Mutations in a nanobody directed at ATP synthase subunit delta

The starting design was a nanobody (VHH) modelled against ATP synthase subunit delta from Silvanigrellales. All structures, and all gains, losses and neutral effects described here, were computational estimates rather than measurements.

Target sequence: MKKFSGSLARRYGTALFECAVEASNKVDSSIFDNFVEISSALLVQCDKNMTSYFANPTLSFEEKIKLLDEILNKILMGSKISSEFREFLKIVIANHRFSELTSILKYFLAKADEYRGITRAKIVSAKKLEESSVTDFSDALHNVLNKKVLLETEIDESLRSGFIIKIGNTNVDASLRSRLLNLKESLS

Starting nanobody: QVQLVESGGGLVQAGGSLRLSCGASGTGIRIIAMGWYRQASGKQRELVASILRSGDTHYADSVKGRFTISRDNAKNTVYLQMNSLKPEDTAVYYCKAIARLGNYGGAYWGQGTQVTVSS

Predicted starting complex, target first:
């Protein structure tokens, strides 16, 4: 498991993860997915302007909570947030850490991926890959790794040949790519 | 690039029904939430209904009981069944999706589809 931006993100992100696991076990197995969905929605929609309001010293804690609820309602298109997740966010505000929310949520989502057996991978290539090629790579990685793979692409025109496949923090050379493609071909 | 394509709008008599659909496409996209907003002439865009990937739904008070949102996660498609339509439901209806692409993502909007309810 990789460290993300300092010990605060690790501490708070771990706390959120343990809360998600505990709530999922005690209440409803779907709660873990709800934590992931809420975290993803916050991460993609929270910006510096939004988080800076929580750093405003003229707002009381109660005013910050009212603002939080309004933002959550808007970001989630009216859907309700679990009480456990909301209480976590209140703790982040109370400890003056809301500016760290992006790092906290990234850490949580990384742990959640590991917990659910999801592996992220990136293909770096000299030119844009066809969408069908991306699908083929994703399928091949899934078959070899026996994990769900979330694949993204990146173009690096300085590459002279082949692909770089990054799984977690490791680079994967063209030899692995060839084995994955040969395996896929032999199974068709 | 996330692309949203709406369909199903049109002209209908009051009391009638329409079904809107919105498909989301994009390489490696994961849809977190989808929903419908509407904008009547001269008014602000307002939330009509939304659905999370988990299936949790939300409706505006003005449409509750008349409209039903549903989804097909395999097709990344959301539907809005609009029953008992009223002239006040006349608006351009926009699909919105909140989606994740790798480590980033955002909110995406369709181009809109006109719904006109005549009395």

Numbering runs sequentially along each chain, without an antibody scheme, and residues belong to the nanobody unless assigned to the target.

At the outset, Y37 and L47 of the framework, S50 of CDR2, and K96 and I98 of CDR3 gathered around target M77. S50 and H58 formed hydrogen bonds to the backbone of target M77 and G78, respectively. I32 of CDR1 lay against a target helix at E37, S40 and A41, while the S54 backbone bonded to target E37. R30 sat near target R116, and R100 near target R120. Each variant was compared with the parent sequence, meaning the best design up to that point.

1. A33V with I98L was predicted to stabilize the complex. In CDR1, valine rested against target M77, which alanine had only grazed. L98 gave up that methionine, as did Y37, but kept target Q45 and added target A41 and V44. The pair may have distributed hydrophobic bulk better between the target's loop and helix, although neither mutation was tested alone. Both were carried forward.

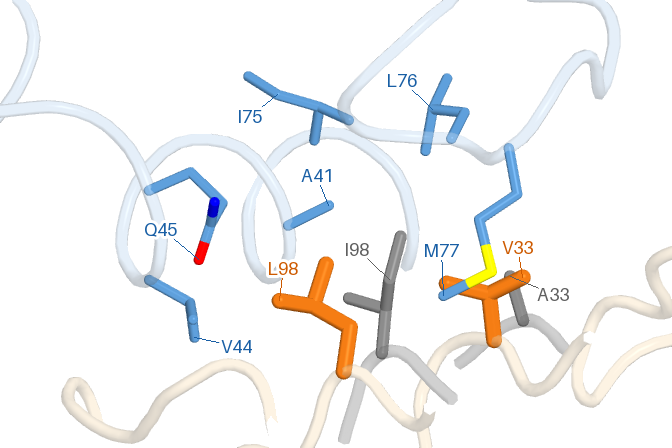
I98L and A33V beside target A41, V44, Q45, I75, L76 and M77, with old side chains in gray, new ones in orange and target residues in blue. Each close-up shows one of several predicted models, with close polar atoms joined by dashes; the text follows the consensus of the predictions, so the two can differ.

2. The variant with A99V and A107E performed on par with the parent sequence in the models. Position 99 stayed marginal to target V44, while E107 gained a hydrogen bond to target Q45. Target E37 acquired a salt bridge with R30 and contact with R53 but lost its bond to S54, and L98 slipped off target V44. These changes may have cancelled, and neither mutation was kept.

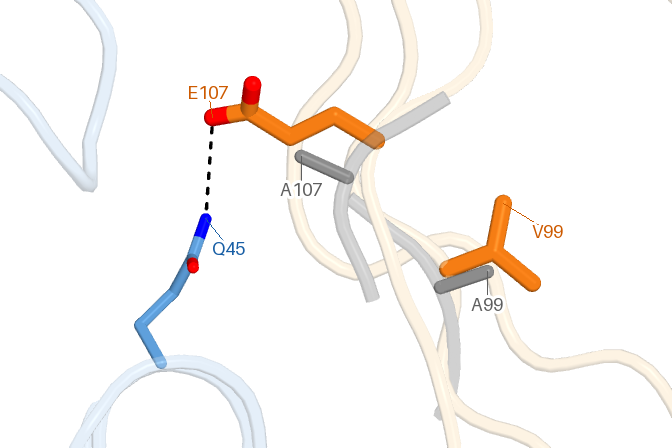
A107E and A99V, shown with target Q45.

3. R100K gave about the same predicted affinity. The CDR3 arginine had lain near the like charge of target R120, whereas lysine formed a salt bridge with target E152. The more attractive pairing brought no evident benefit, perhaps because surface salt bridges often barely repay the cost of shedding water. R100 was retained.

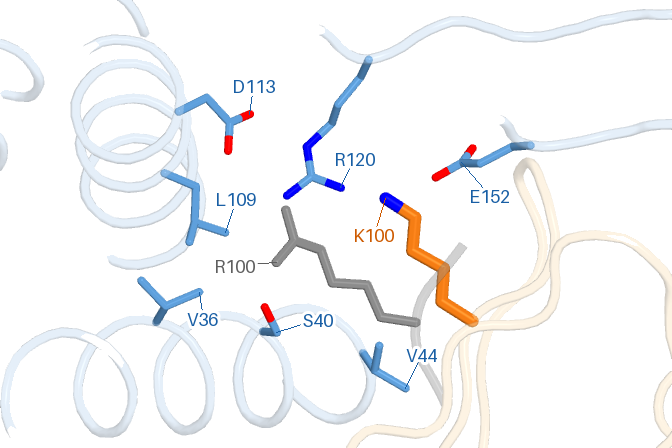
R100K among target V36, S40, V44, L109, D113, R120 and E152.

4. G28T, S50F and L101T together were expected to make binding far weaker. The variant could not be placed reliably on the target. G28 and L101 had contributed little contact, but S50 had both touched target M77 and bonded to its backbone. A phenyl ring there would remove the hydroxyl and could crowd the loop, though its effect was not isolated. The set was discarded.

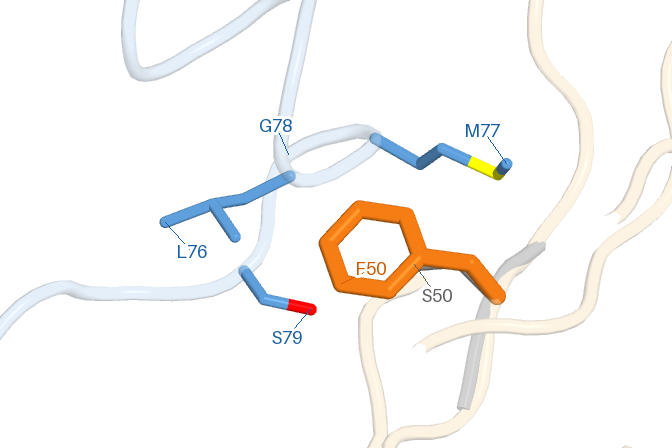
S50F overlaid on the parent's pose, with target L76, M77, G78 and S79.

5. When H58N and G106R were introduced, the modelled complex was weaker. N58 stayed against target G78, but its hydrogen bond moved from that residue's backbone to that of target M77. R106 only brushed target V44, and L101 gained contact with target E152. The shifted bond or the loss of a flexible CDR3 glycine may have been responsible. Neither mutation was kept.

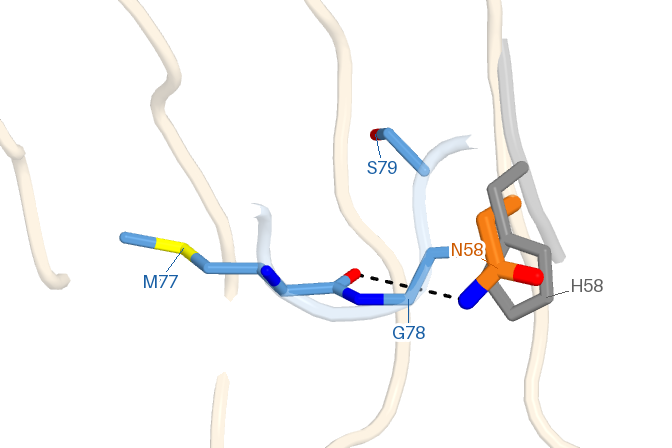
H58N beside target M77, G78 and S79.

6. V33I, G35R and G102H were predicted to destabilize the complex greatly, and no dependable binding arrangement emerged. V33 had pressed against target M77 with G35 close by, while G102 had skirted target E152. Putting a long, charged arginine beside the hydrophobic methionine site was a plausible cause, but the other mutations could have contributed. The parent sequence stood.

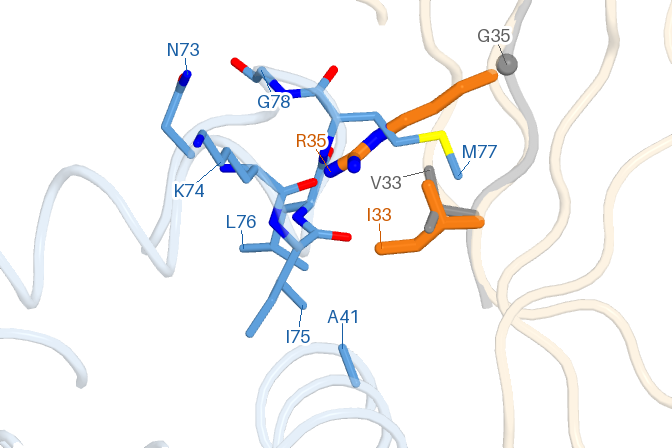
V33I and G35R overlaid on the parent's pose, with target A41 and N73 through G78.

7. The variant carrying G26R, S54R and G105R was computed to perform worse than the parent sequence. R54 lay along target S30, D33 and E37 but lacked the backbone hydrogen bond that S54 had made to the glutamate. The other new arginines made only glancing contacts, and T27 settled against target E131. The added contact apparently did not offset the lost bond or the replaced glycines, and the variant was dropped.

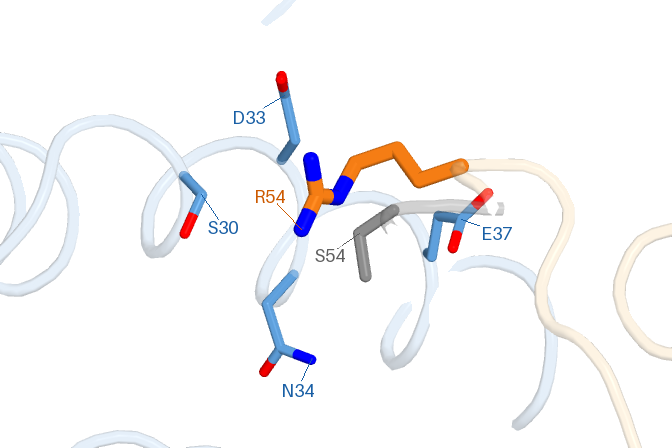
S54R with target S30, D33, N34 and E37.

8. S54I alone brought a loss of predicted affinity. Isoleucine leaned on target N34 and E37, and the backbone hydrogen bond to the latter again disappeared. As with arginine, a larger side chain had traded that bond for packing, suggesting that this polar patch suited a small residue. S54 stayed.

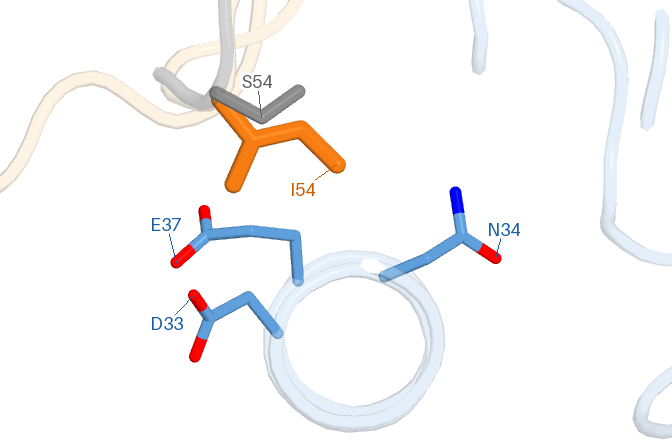
S54I with target D33, N34 and E37.

9. There was reason to expect much weaker binding from S50D with L98M. Modelling yielded no trustworthy placement. Aspartate would bring a charge against target M77 and, unlike serine, would not normally donate a side-chain hydrogen bond. Methionine would replace the branched leucine fitted against target A41, V44 and Q45. Either could have mattered, and both were set aside.

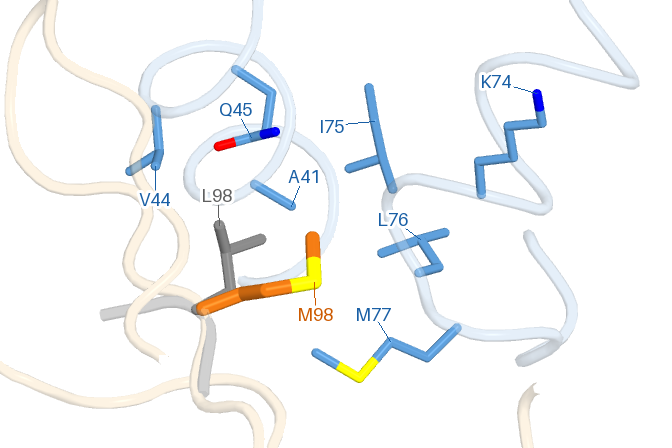
L98M overlaid on the parent's pose, with target A41, V44, Q45 and K74 through M77.

10. With R30Y introduced, the complex was predicted to be tighter. The CDR1 arginine had been close to target R116, whereas the neutral tyrosine lightly touched target V36 and S40. With so little new packing, relief of charge repulsion was the likelier explanation. Y30 entered the parent sequence.

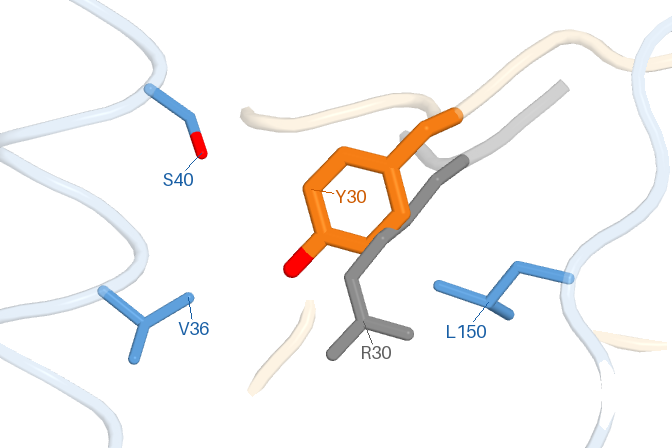
R30Y near target V36, S40 and L150.

11. V33L with S50P destabilized the modelled complex. L33 reached target L76 as well as M77, Y37 regained the methionine, and hydrogen bonds appeared from R53 to target E37 and from H58 to target M77. Proline, however, kept the packing of S50 without its bond to the target backbone. That loss, or proline's rigidity, may have outweighed the gains. The pair was not kept.

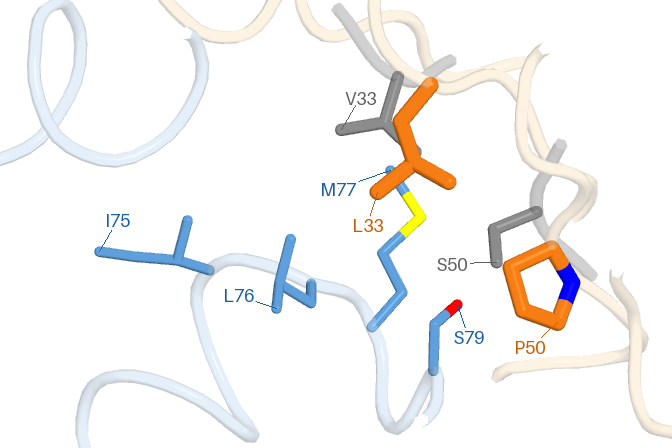
V33L and S50P beside target I75, L76, M77 and S79.

12. The variant with T27I, G28A and L52M was predicted to perform about as well as the parent sequence. I27 met target V134 just as threonine had, and A28 remained at the fringe of target L151. M52 preserved the leucine's contacts with target E37 and S79 and added target L76. These positions seemed to tolerate modest nonpolar changes, but none was adopted.

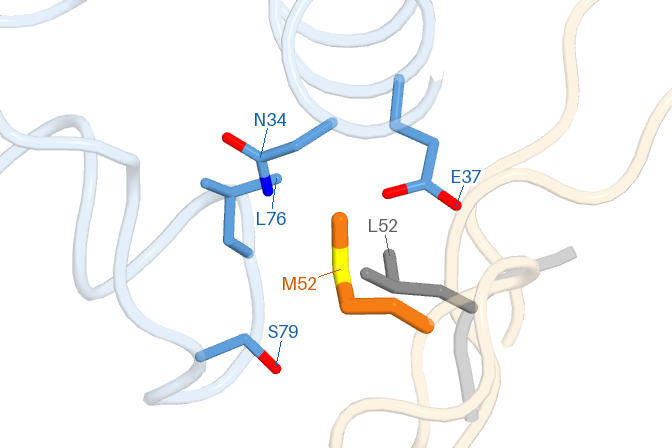
L52M among target N34, E37, L76 and S79.

13. R53S with R100K left predicted affinity roughly level. In CDR2, serine made a hydrogen bond to target E37, which R53 had scarcely reached. K100 kept the arginine's contact with target V44 and avoided the like charge of target R120. The contacts did not explain why no gain followed, and the parent sequence was unchanged.

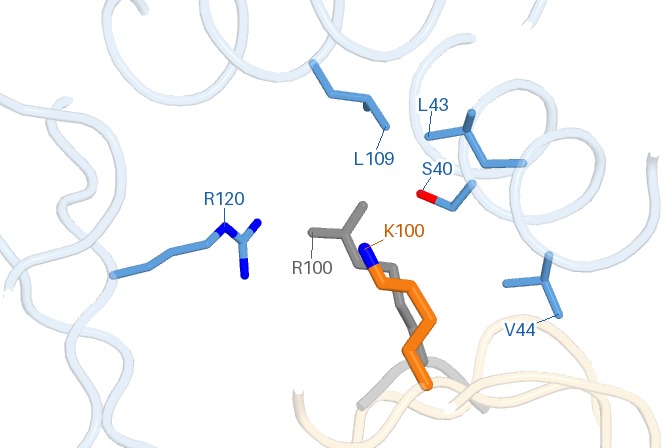
R100K with target S40, L43, V44, L109 and R120.

14. S54T, R100M and G105F were expected to weaken binding sharply, and the variant found no well-defined position on the target. S54 had bonded to target E37 through both backbone and side chain, while R100 had rested on target V44 with G105 nearby. Branching at position 54 or a bulky ring at 105 might have distorted the loops, but the effects could not be separated. All were discarded.

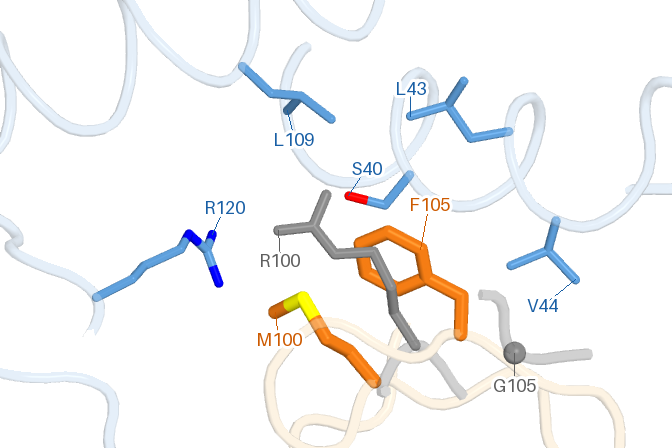
R100M and G105F overlaid on the parent's pose, with target S40, L43, V44, L109 and R120.

15. When R53S, A99I and A107S were introduced, the computed complex was tighter. S53 replaced a faint arginine contact with backbone and side-chain hydrogen bonds to target E37. I99 and S107, like the alanines before them, only skimmed target V44 and Q45, respectively. Because R53S had been neutral alongside R100K, it could not take sole credit, and the CDR3 mutations may have helped indirectly. All three were carried forward.

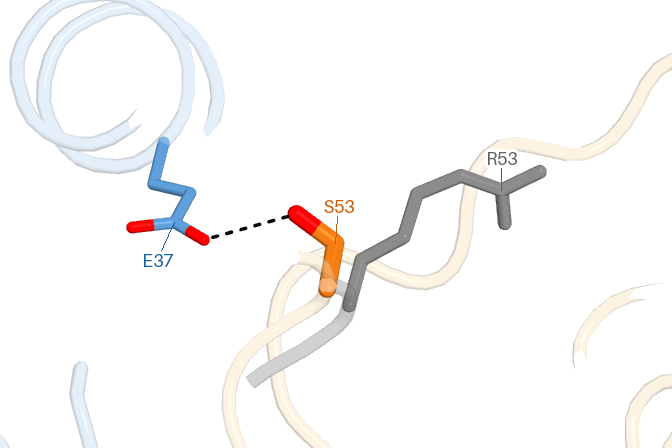
R53S beside target E37.

16. R100N with S107T was predicted to destabilize the complex. In the parent sequence, R100 had bonded to target S40 and stretched across target S40, V44 and L109; the shorter asparagine held only the valine. T107 gained a hydrogen bond to target Q45, but Y30 lost target S40 and N103 lost target K106. Reach at position 100 probably mattered, consistent with the earlier tolerance of lysine. Neither mutation was kept.

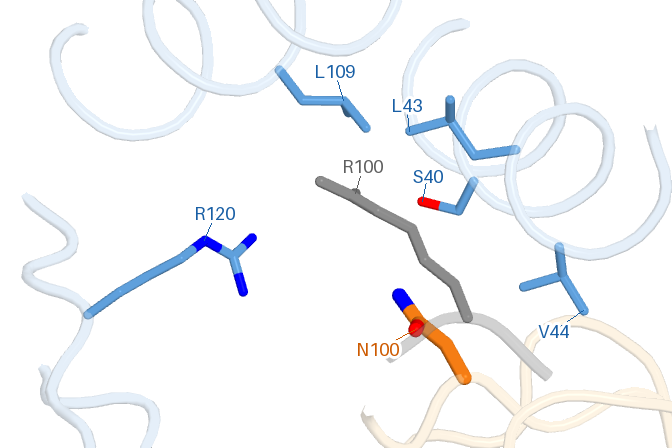
R100N with target S40, L43, V44, L109 and R120.

The best design was variant 15, which carried R30Y, A33V, R53S, I98L, A99I and A107S and was predicted to bind far better than the starting nanobody.

Final sequence: QVQLVESGGGLVQAGGSLRLSCGASGTGIYIIVMGWYRQASGKQRELVASILSSGDTHYADSVKGRFTISRDNAKNTVYLQMNSLKPEDTAVYYCKALIRLGNYGGSYWGQGTQVTVSS

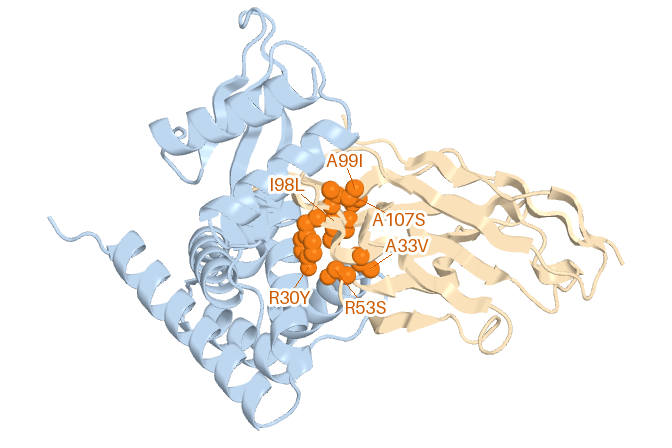
The whole final complex, with the target in pale blue, the nanobody in pale orange and side chains that differ from the start as orange spheres.

The predictions favored a binder that held both the target's M77 loop and the neighbouring helix. In the confidently modelled final interface, V33, L47, S50 and K96 surrounded target M77. S50 and H58 bonded to the loop's backbone, and D56 formed a salt bridge with target K80. Along the helix, from target V36 to Q45, the models favored an uncharged Y30, aliphatic side chains at 32 and 98, and small hydrogen-bonding serines at 53 and 54 facing target E37. Position 100 appeared to suit a long side chain, either arginine or lysine.

The predictions argued against a positive charge at 30, bulk at 54 and replacement of S50. They also disfavored large residues in place of glycines near the interface, although the evidence for these and for S50 came only from combined mutations. An extra contact or salt bridge did not by itself ensure a predicted gain.